# Reading the interface between a minibinder and a biotin ligase

The target is biotin--[acetyl-CoA-carboxylase] ligase from a Latescibacteria bacterium, or possibly one domain of it: MVIFRPMFGVPLYRYHTVTSTNDVALRLAEEGAPEGTLVLADEQTEGRGRWGRSWHSPEGKGIWASLILRPEGEVGGDLSSWIALGIARALREVAGVEAEVKFPNDVTVGGRKLAGVLVERSTGAYIVGFGVNLLQRKEDFPPELREVATSLFLETGKDWDAEDLLREILERIEEVYGRLRGSPRSGHRELRSSLRGFPQGEAHLEDDRPS

The starting design is a 72-residue minibinder: LIKLARLEELIGLEMYQDEDNIYYKDDEYKNVVIVTKADNAIIEVIVLESKKDLDKWVKRKVESGDISFLPN

Computed backbone of the complex, before any changes:
Amino acid sequence: MVIFRPMFGVPLYRYHTVTSTNDVALRLAEEGAPEGTLVLADEQTEGRGRWGRSWHSPEGKGIWASLILRPEGEVGGDLSSWIALGIARALREVAGVEAEVKFPNDVTVGGRKLAGVLVERSTGAYIVGFGVNLLQRKEDFPPELREVATSLFLETGKDWDAEDLLREILERIEEVYGRLRGSPRSGHRELRSSLRGFPQGEAHLEDDRPS
Amino acid sequence: LIKLARLEELIGLEMYQDEDNIYYKDDEYKNVVIVTKADNAIIEVIVLESKKDLDKWVKRKVESGDISFLPN
Repeated sequence: MVIFRPMFGVPLYRYHTVTSTNDVALRLAEEGAPEGTLVLADEQTEGRGRWGRSWHSPEGKGIWASLILRPEGEVGGDLSSWIALGIARALREVAGVEAEVKFPNDVTVGGRKLAGVLVERSTGAYIVGFGVNLLQRKEDFPPELREVATSLFLETGKDWDAEDLLREILERIEEVYGRLRGSPRSGHRELRSSLRGFPQGEAHLEDDRPS
Repeated sequence: LIKLARLEELIGLEMYQDEDNIYYKDDEYKNVVIVTKADNAIIEVIVLESKKDLDKWVKRKVESGDISFLPN
């Protein structure tokens, strides 16, 4: 028997400039956009992080994307950590960087932020925003970020094709999402053992999103 | 404009094709190119910022031979 499932990233909504890809994805989800729908933009003018923070999203320098997920039942507050793990794995496999997940939602190399995840909820859907720094040189970051942020270019010395990397990221996200849905309790233990900075002996979940 | 692309909205639009896909030019309201597989599954929506940008996008793709006009 052949098992078919939707490919993440189809349909793809491709924009040049948006306020935030999460804003677009929220509206598409309200109109019934299916699981796996991806919003991609070259630039975000109001990119968001946790707790009302901003995410620096310069034109053409990274992947600025939002994925619509529609799991049956509730997923715990650790969804952003699972997504970050998928991104970190893709970056290790494609680019050979030592990407790690810093709990709850950051992907880091040497303690410097390379990618971030923000999950927001719509009726019947989760909007999974992620940003990956690809091509920034140090001067492309605002001064206050230069010691705490990095890019794939800074770590590898290479220019990277965003579409090839995005495909690998989406494949790894689909894998970790399948683990989350297929075996929640054993998956939760696996996730904890893979996270940097997770409090030992405590069940701490993502702290800024309803579930 | 942020709107879910729907199959019923493709009726009457100018169509173009490549080896695998059909491209629908919607220059009336949305300034988008909607891309489907031959069996009408929507796989991509390319959002342009203006009718002028949409016309330029289509013209470039036709002139390069990447897509060709498909009469309805």

The site includes a target strand from L12 to Y15, a helix bearing V24, R27, L28 and E31, and nearby loops. The binder's fourth strand pairs with that strand, and its N-terminal loop lies against the helix.

All structures and binding changes here are predictions, not measurements. Each mutant is made from and compared with the template, the best design so far. Residues belong to the binder unless marked as the target's.

## The N-terminal loop and the paired strand

What does I2D+L4V+E49D, a set of loop edits, do to the starting design?

Result: It is predicted to be strongly deleterious, and no reliable binding mode emerges. In the template, I2 rests against target V24, R27 and L28. Aspartate plausibly suits that largely nonpolar surface poorly, although this mutant alone cannot separate the edits.

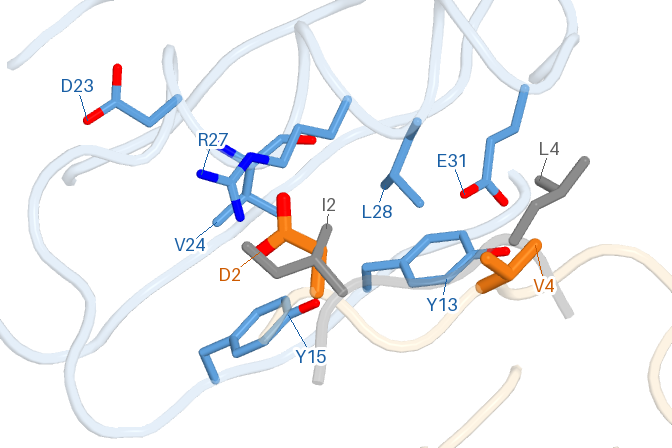
I2D and L4V are overlaid on the template's pose near target V24, R27, L28 and E31, with old side chains gray, new ones orange and target residues blue. The close-ups each come from a single predicted structure, whose polar contacts are dashed; the description keeps to bonds found in a majority of the models.

How does R6A+E44L+V45I, spanning the loop and fourth strand, fare?

Result: This mutant is predicted to be deleterious. Alanine loses R6's hydrogen bond to the backbone of target E31. L44 lies against target Y13, R14 and Y15, but cannot reproduce E44's salt bridge to target R14. The binder shifts, and I45 retains backbone pairing with target R14 but not L12.

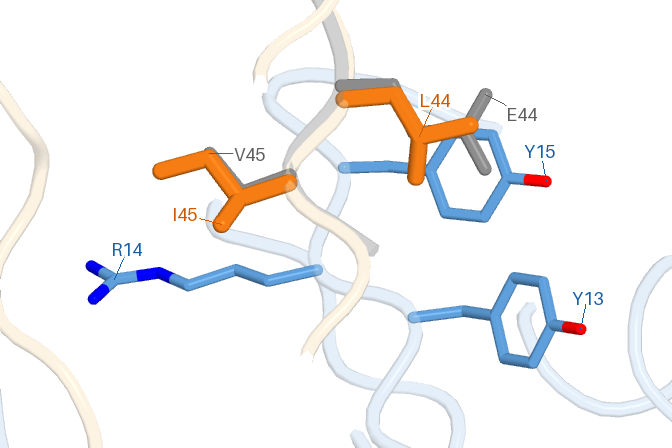
V45I and E44L appear beside target Y13, R14 and Y15, with the old binder overlaid on the new pose.

What about I42N+E44K, both on the fourth strand?

Result: The pair is predicted to be strongly deleterious, and the binder cannot be placed with confidence. I42 only grazes target V10 and P11 in the template, whereas E44 pairs with the positive target R14. Lysine may turn that attraction into repulsion, though the asparagine could also contribute.

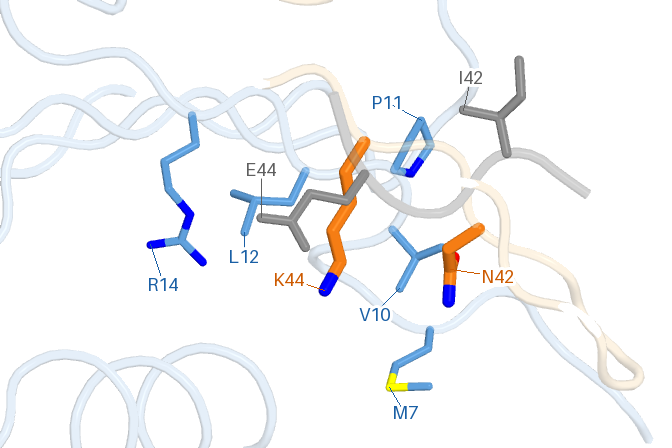
E44K and I42N are overlaid on the template's pose near target V10, P11, L12 and R14.

What follows from I43Y+I46V+E49I, along this strand and the loop beyond?

Result: The combination is predicted to be strongly deleterious, with no dependable pose. The template's I43 sits against target V10 and pairs with the backbone of target L12, while I46 and E49 make only glancing contact. Tyrosine may be too bulky at position 43, but it is not tested alone.

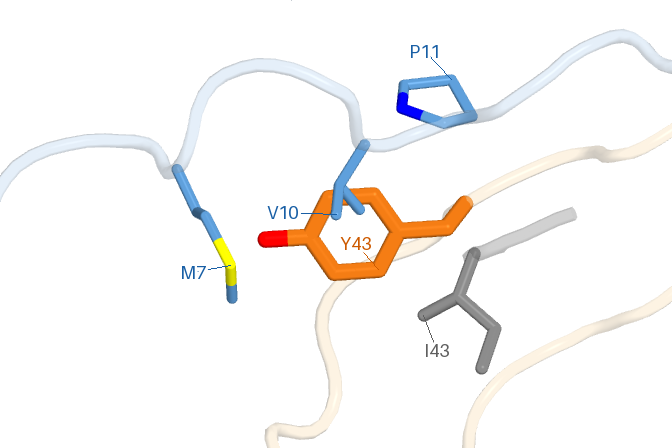
I43Y is overlaid on the template's pose beside target M7, V10 and P11.

## Position 4 and the strand's flanks

Where do the loop edits L4V+D39L+E49D lead?

Result: They are predicted to be beneficial, and this mutant becomes the template. V4 preserves the backbone hydrogen bond to target E31 and the packing on target E31 and A33, and adds target L28. L39 has no persistent contact, and D49 only brushes target H16. Valine may fit the helix better, but the credit is shared. Since L4V and E49D also appear in the first mutant, I2D looks the likely cause of that loss.

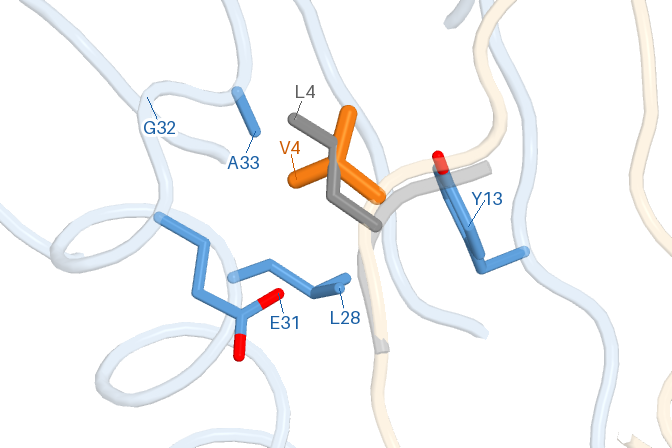
L4V is shown with target Y13, L28, E31 and A33.

And A41Q+D49E, which alters the fourth strand and restores the original residue 49?

Result: This pair is predicted to be beneficial. Q41 just reaches target V10, where alanine has no stable contact, and E49 skims target T17 as well as H16. Such faint contacts explain little. The template now carries L4V+D39L+A41Q.

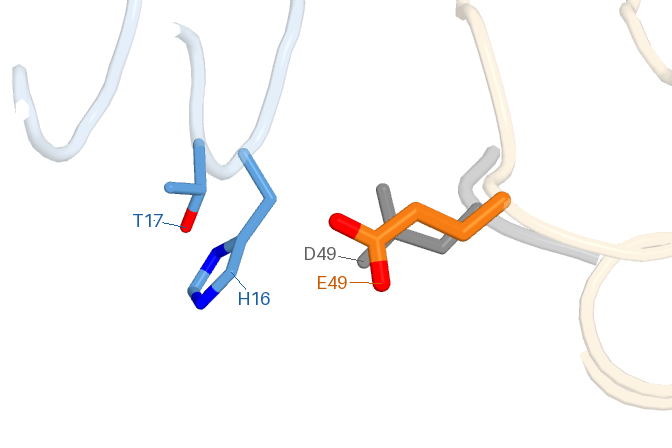
D49E is shown beside target H16 and T17.

What happens when leucine returns to position 4 in V4L+I42T+E44Q?

Result: The mutant is predicted to be deleterious. L4 gives up target L28 and gains target G32, T42 remains marginal, and E49 settles against target H16. Q44 replaces the salt bridge to target R14 with a hydrogen bond. Either the lost charge pairing or the altered helix packing could be responsible.

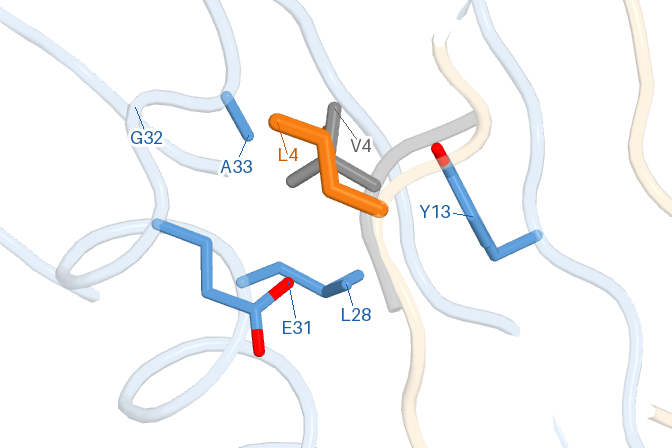
V4L is shown among target L28, E31, G32 and A33.

How does the template respond to K3T+I42L+E49G?

Result: These edits are predicted to be strongly deleterious. L42 gains firmer contact with target P11, but T3 grazes only target E31 and G49 loses touch. Although L1 and I2 find new partners, I2 leaves target R27 and L28, and A5 loses its backbone hydrogen bond to target Y13. Peripheral edits can apparently disturb the loop's seating.

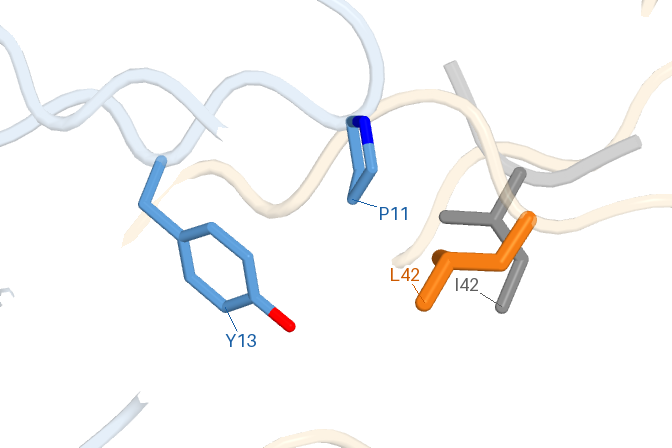
I42L is shown with target P11 and Y13.

What of R6K+I42F, which keeps the loop's charge and gives the strand a ring?

Result: It is predicted to be strongly deleterious, yielding no convincing complex. Lysine lacks arginine's branched hydrogen-bonding group and may miss the backbone of target E31. Alternatively, phenylalanine may fit poorly near target P11. Without a trustworthy pose, both ideas remain conjecture.

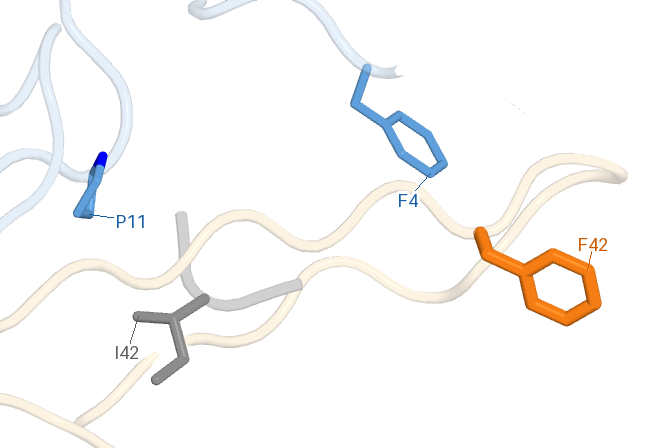
I42F is overlaid on the template's pose near target F4 and P11.

## Side chains facing the target's strand and helix

What comes of the charge reversals and added ring in E44R+I46Y+E49K?

Result: Together they are predicted to be deleterious. R44 forms a salt bridge with target E163, abandoning target L12 and R14. Y46 packs against target R14 and K49 against target H16, where the old residues merely brush past. The new contacts seemingly fail to repay what is lost.

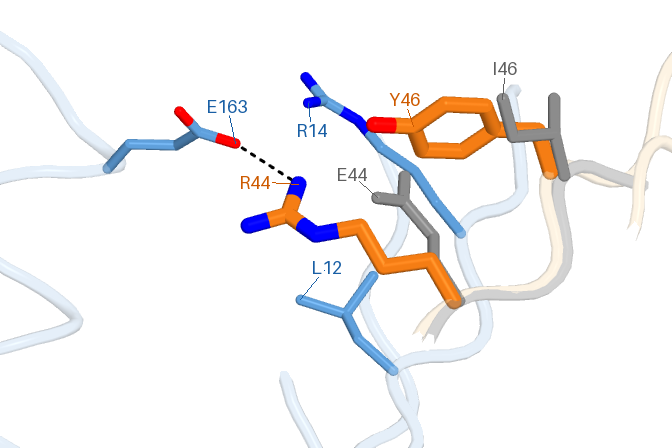
E44R and I46Y are shown with target L12, R14 and E163.

What do polar replacements do at the N-terminus and on the strand, in L1N+I42T?

Result: The pair is predicted to be strongly deleterious. The light contacts of L1 with target Y15 and of I42 with target V10 and P11 vanish, and the binder moves. Nonpolar side chains may help position it, but those contacts hardly explain so large an effect.

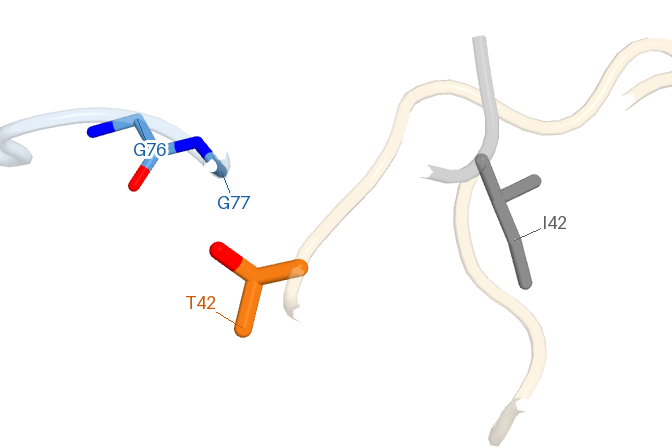
I42T appears near target G76 and G77, with the old binder overlaid on the new pose.

What if several side chains shorten, as in R6Q+I43V+E49D?

Result: This set is predicted to be strongly deleterious. V43 keeps isoleucine's contacts with target V10 and L12, and D49 has already appeared in an earlier template. Q6 loses the hydrogen bond to target E31, making it the leading suspect, though not an isolated one.

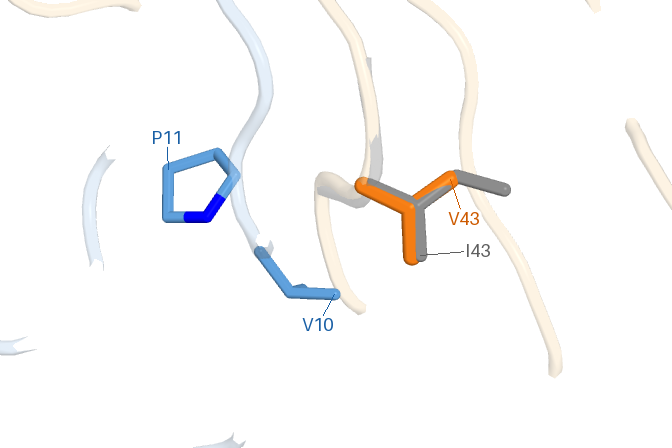
I43V is shown beside target V10 and P11.

How does the N-terminal loop take I2V+A5L+R6F?

Result: The change is predicted to be strongly deleterious. V2 still meets target V24, R27 and L28, but L5 loses the backbone hydrogen bond to target Y13, and F6 cannot replace arginine's bond to target E31. Nonpolar bulk seems a poor substitute for these directional interactions.

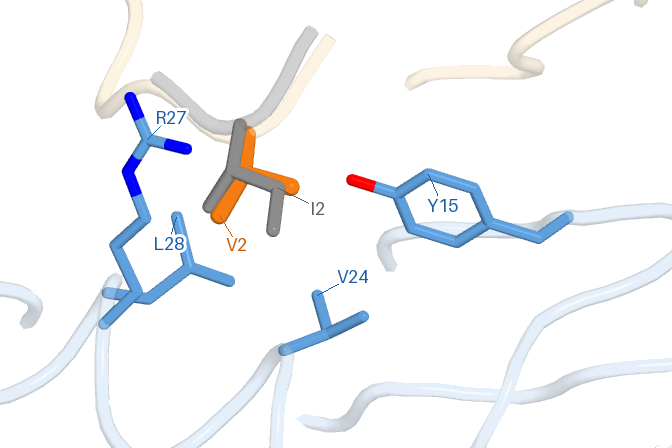
I2V is shown with target Y15, V24, R27 and L28.

And I2L+Q41M+E44R, divided between loop and strand?

Result: This mutant is predicted to be strongly deleterious. The binder repositions, and none of the edited residues holds a lasting contact. Position 2's helix packing and the salt bridge to target R14 disappear together, so leucine's different branching and the charge reversal cannot be judged separately.

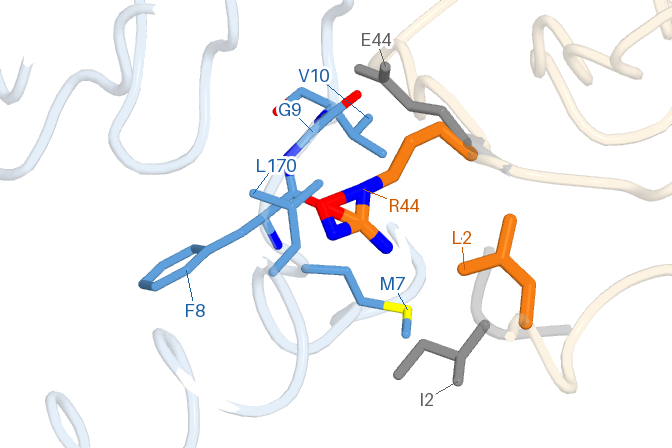
I2L and E44R appear with target M7, F8, V10 and L170, with the old binder overlaid on the new pose.

## The third strand and the binding face

What does N31R+T36S do on the third strand?

Result: It is predicted to be beneficial, and both edits join the template. Neither position touches the target consistently, before or after, so the contacts offer no explanation. An indirect effect through the binder's fold or charge is possible.

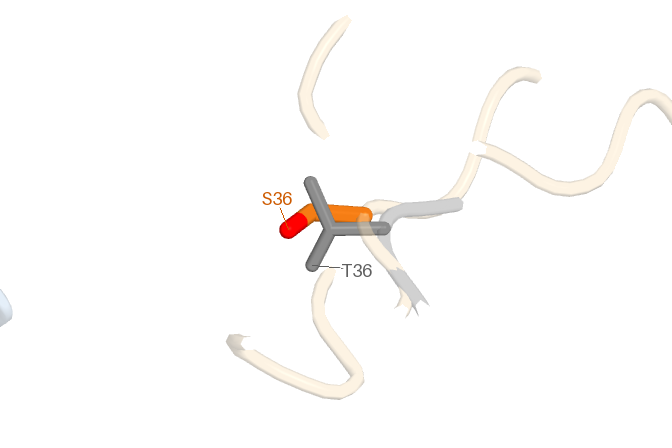
T36S is shown with no target residue near enough to draw.

How do rings in the N-terminal loop, K3H+V4F, compare?

Result: The exchange is predicted to be neutral, and the template stands. H3 is as peripheral as lysine. The new phenylalanine trades packing on target L28 and E31 for target Y13 and P34, keeping target A33 and the backbone bond to target E31. The gains may roughly balance the losses.

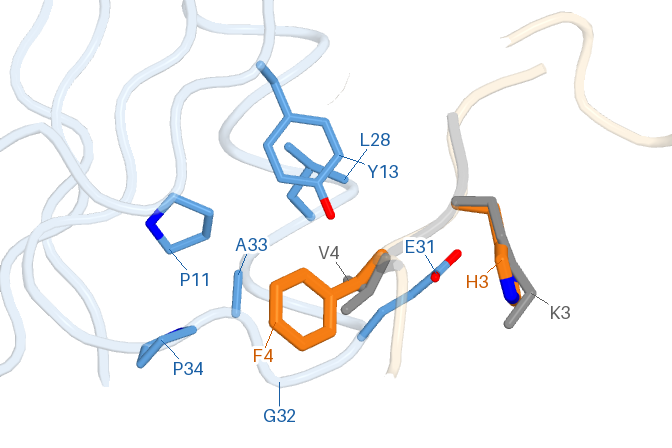
V4F and K3H are shown with target Y13, L28, E31, A33 and P34.

What does enlarging a loop residue and a strand residue do in A38L+V45F?

Result: The pair is predicted to be deleterious. Position 38 stays clear of the target. F45 retains its backbone pairing and contact with target Y13, and adds target P11. However, V4 leaves target L28, and A5 and R6 lose their hydrogen bonds to target Y13 and E31, respectively. The larger ring may displace the N-terminal loop.

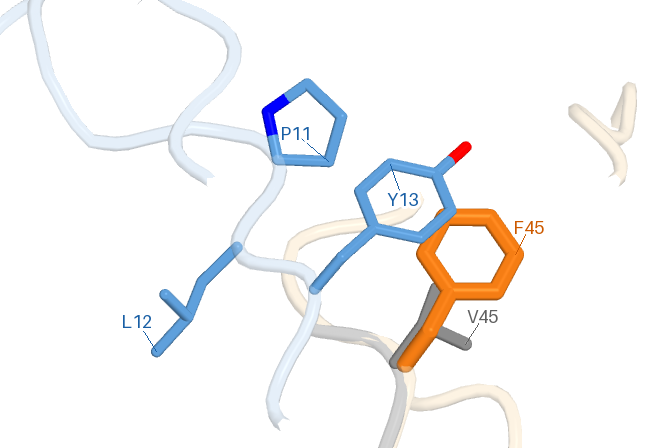
V45F is shown beside target P11, L12 and Y13.

## The whole interface

The best design carries L4V+N31R+T36S+D39L+A41Q: LIKVARLEELIGLEMYQDEDNIYYKDDEYKRVVIVSKALNQIIEVIVLESKKDLDKWVKRKVESGDISFLPN

Its predicted binding is far better than the starting design's, and its interface is modelled with confidence. In this complex, L39 also rests against target F4, and L1 makes a backbone hydrogen bond to target Y15.

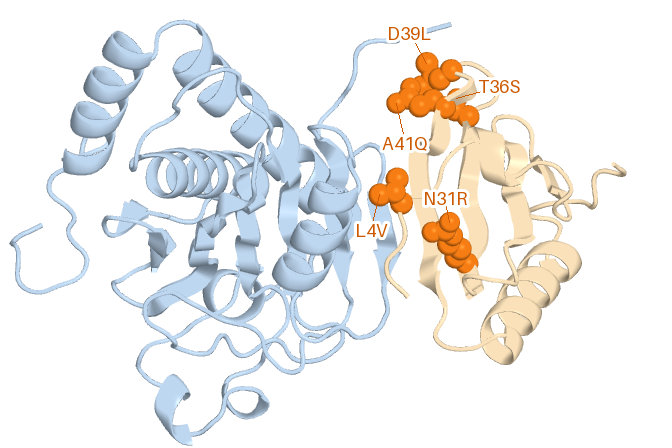
The final complex shows the target in pale blue and the binder in pale orange, with side chains that differ from the start as orange spheres.

The predictions favor a binder that engages the target's strand and helix together. On the fourth strand, I43, V45 and V47 pair with the backbone of target L12 and R14 while their branched nonpolar side chains cover target V10, Y13 and Y15. An acidic residue 44 complements target R14. In the loop, they favor nonpolar I2 against the helix, valine at position 4 (or phenylalanine, alongside H3), a small A5, and R6 reaching the backbone of target E31.

Because the edits come in groups, these preferences are inferences. They argue against putting charge at position 2, replacing R6 or E44, or adding bulk at positions 5, 43 and 45. Even the lightly engaged I42 is best kept, since every mutant that changes it is predicted to bind worse.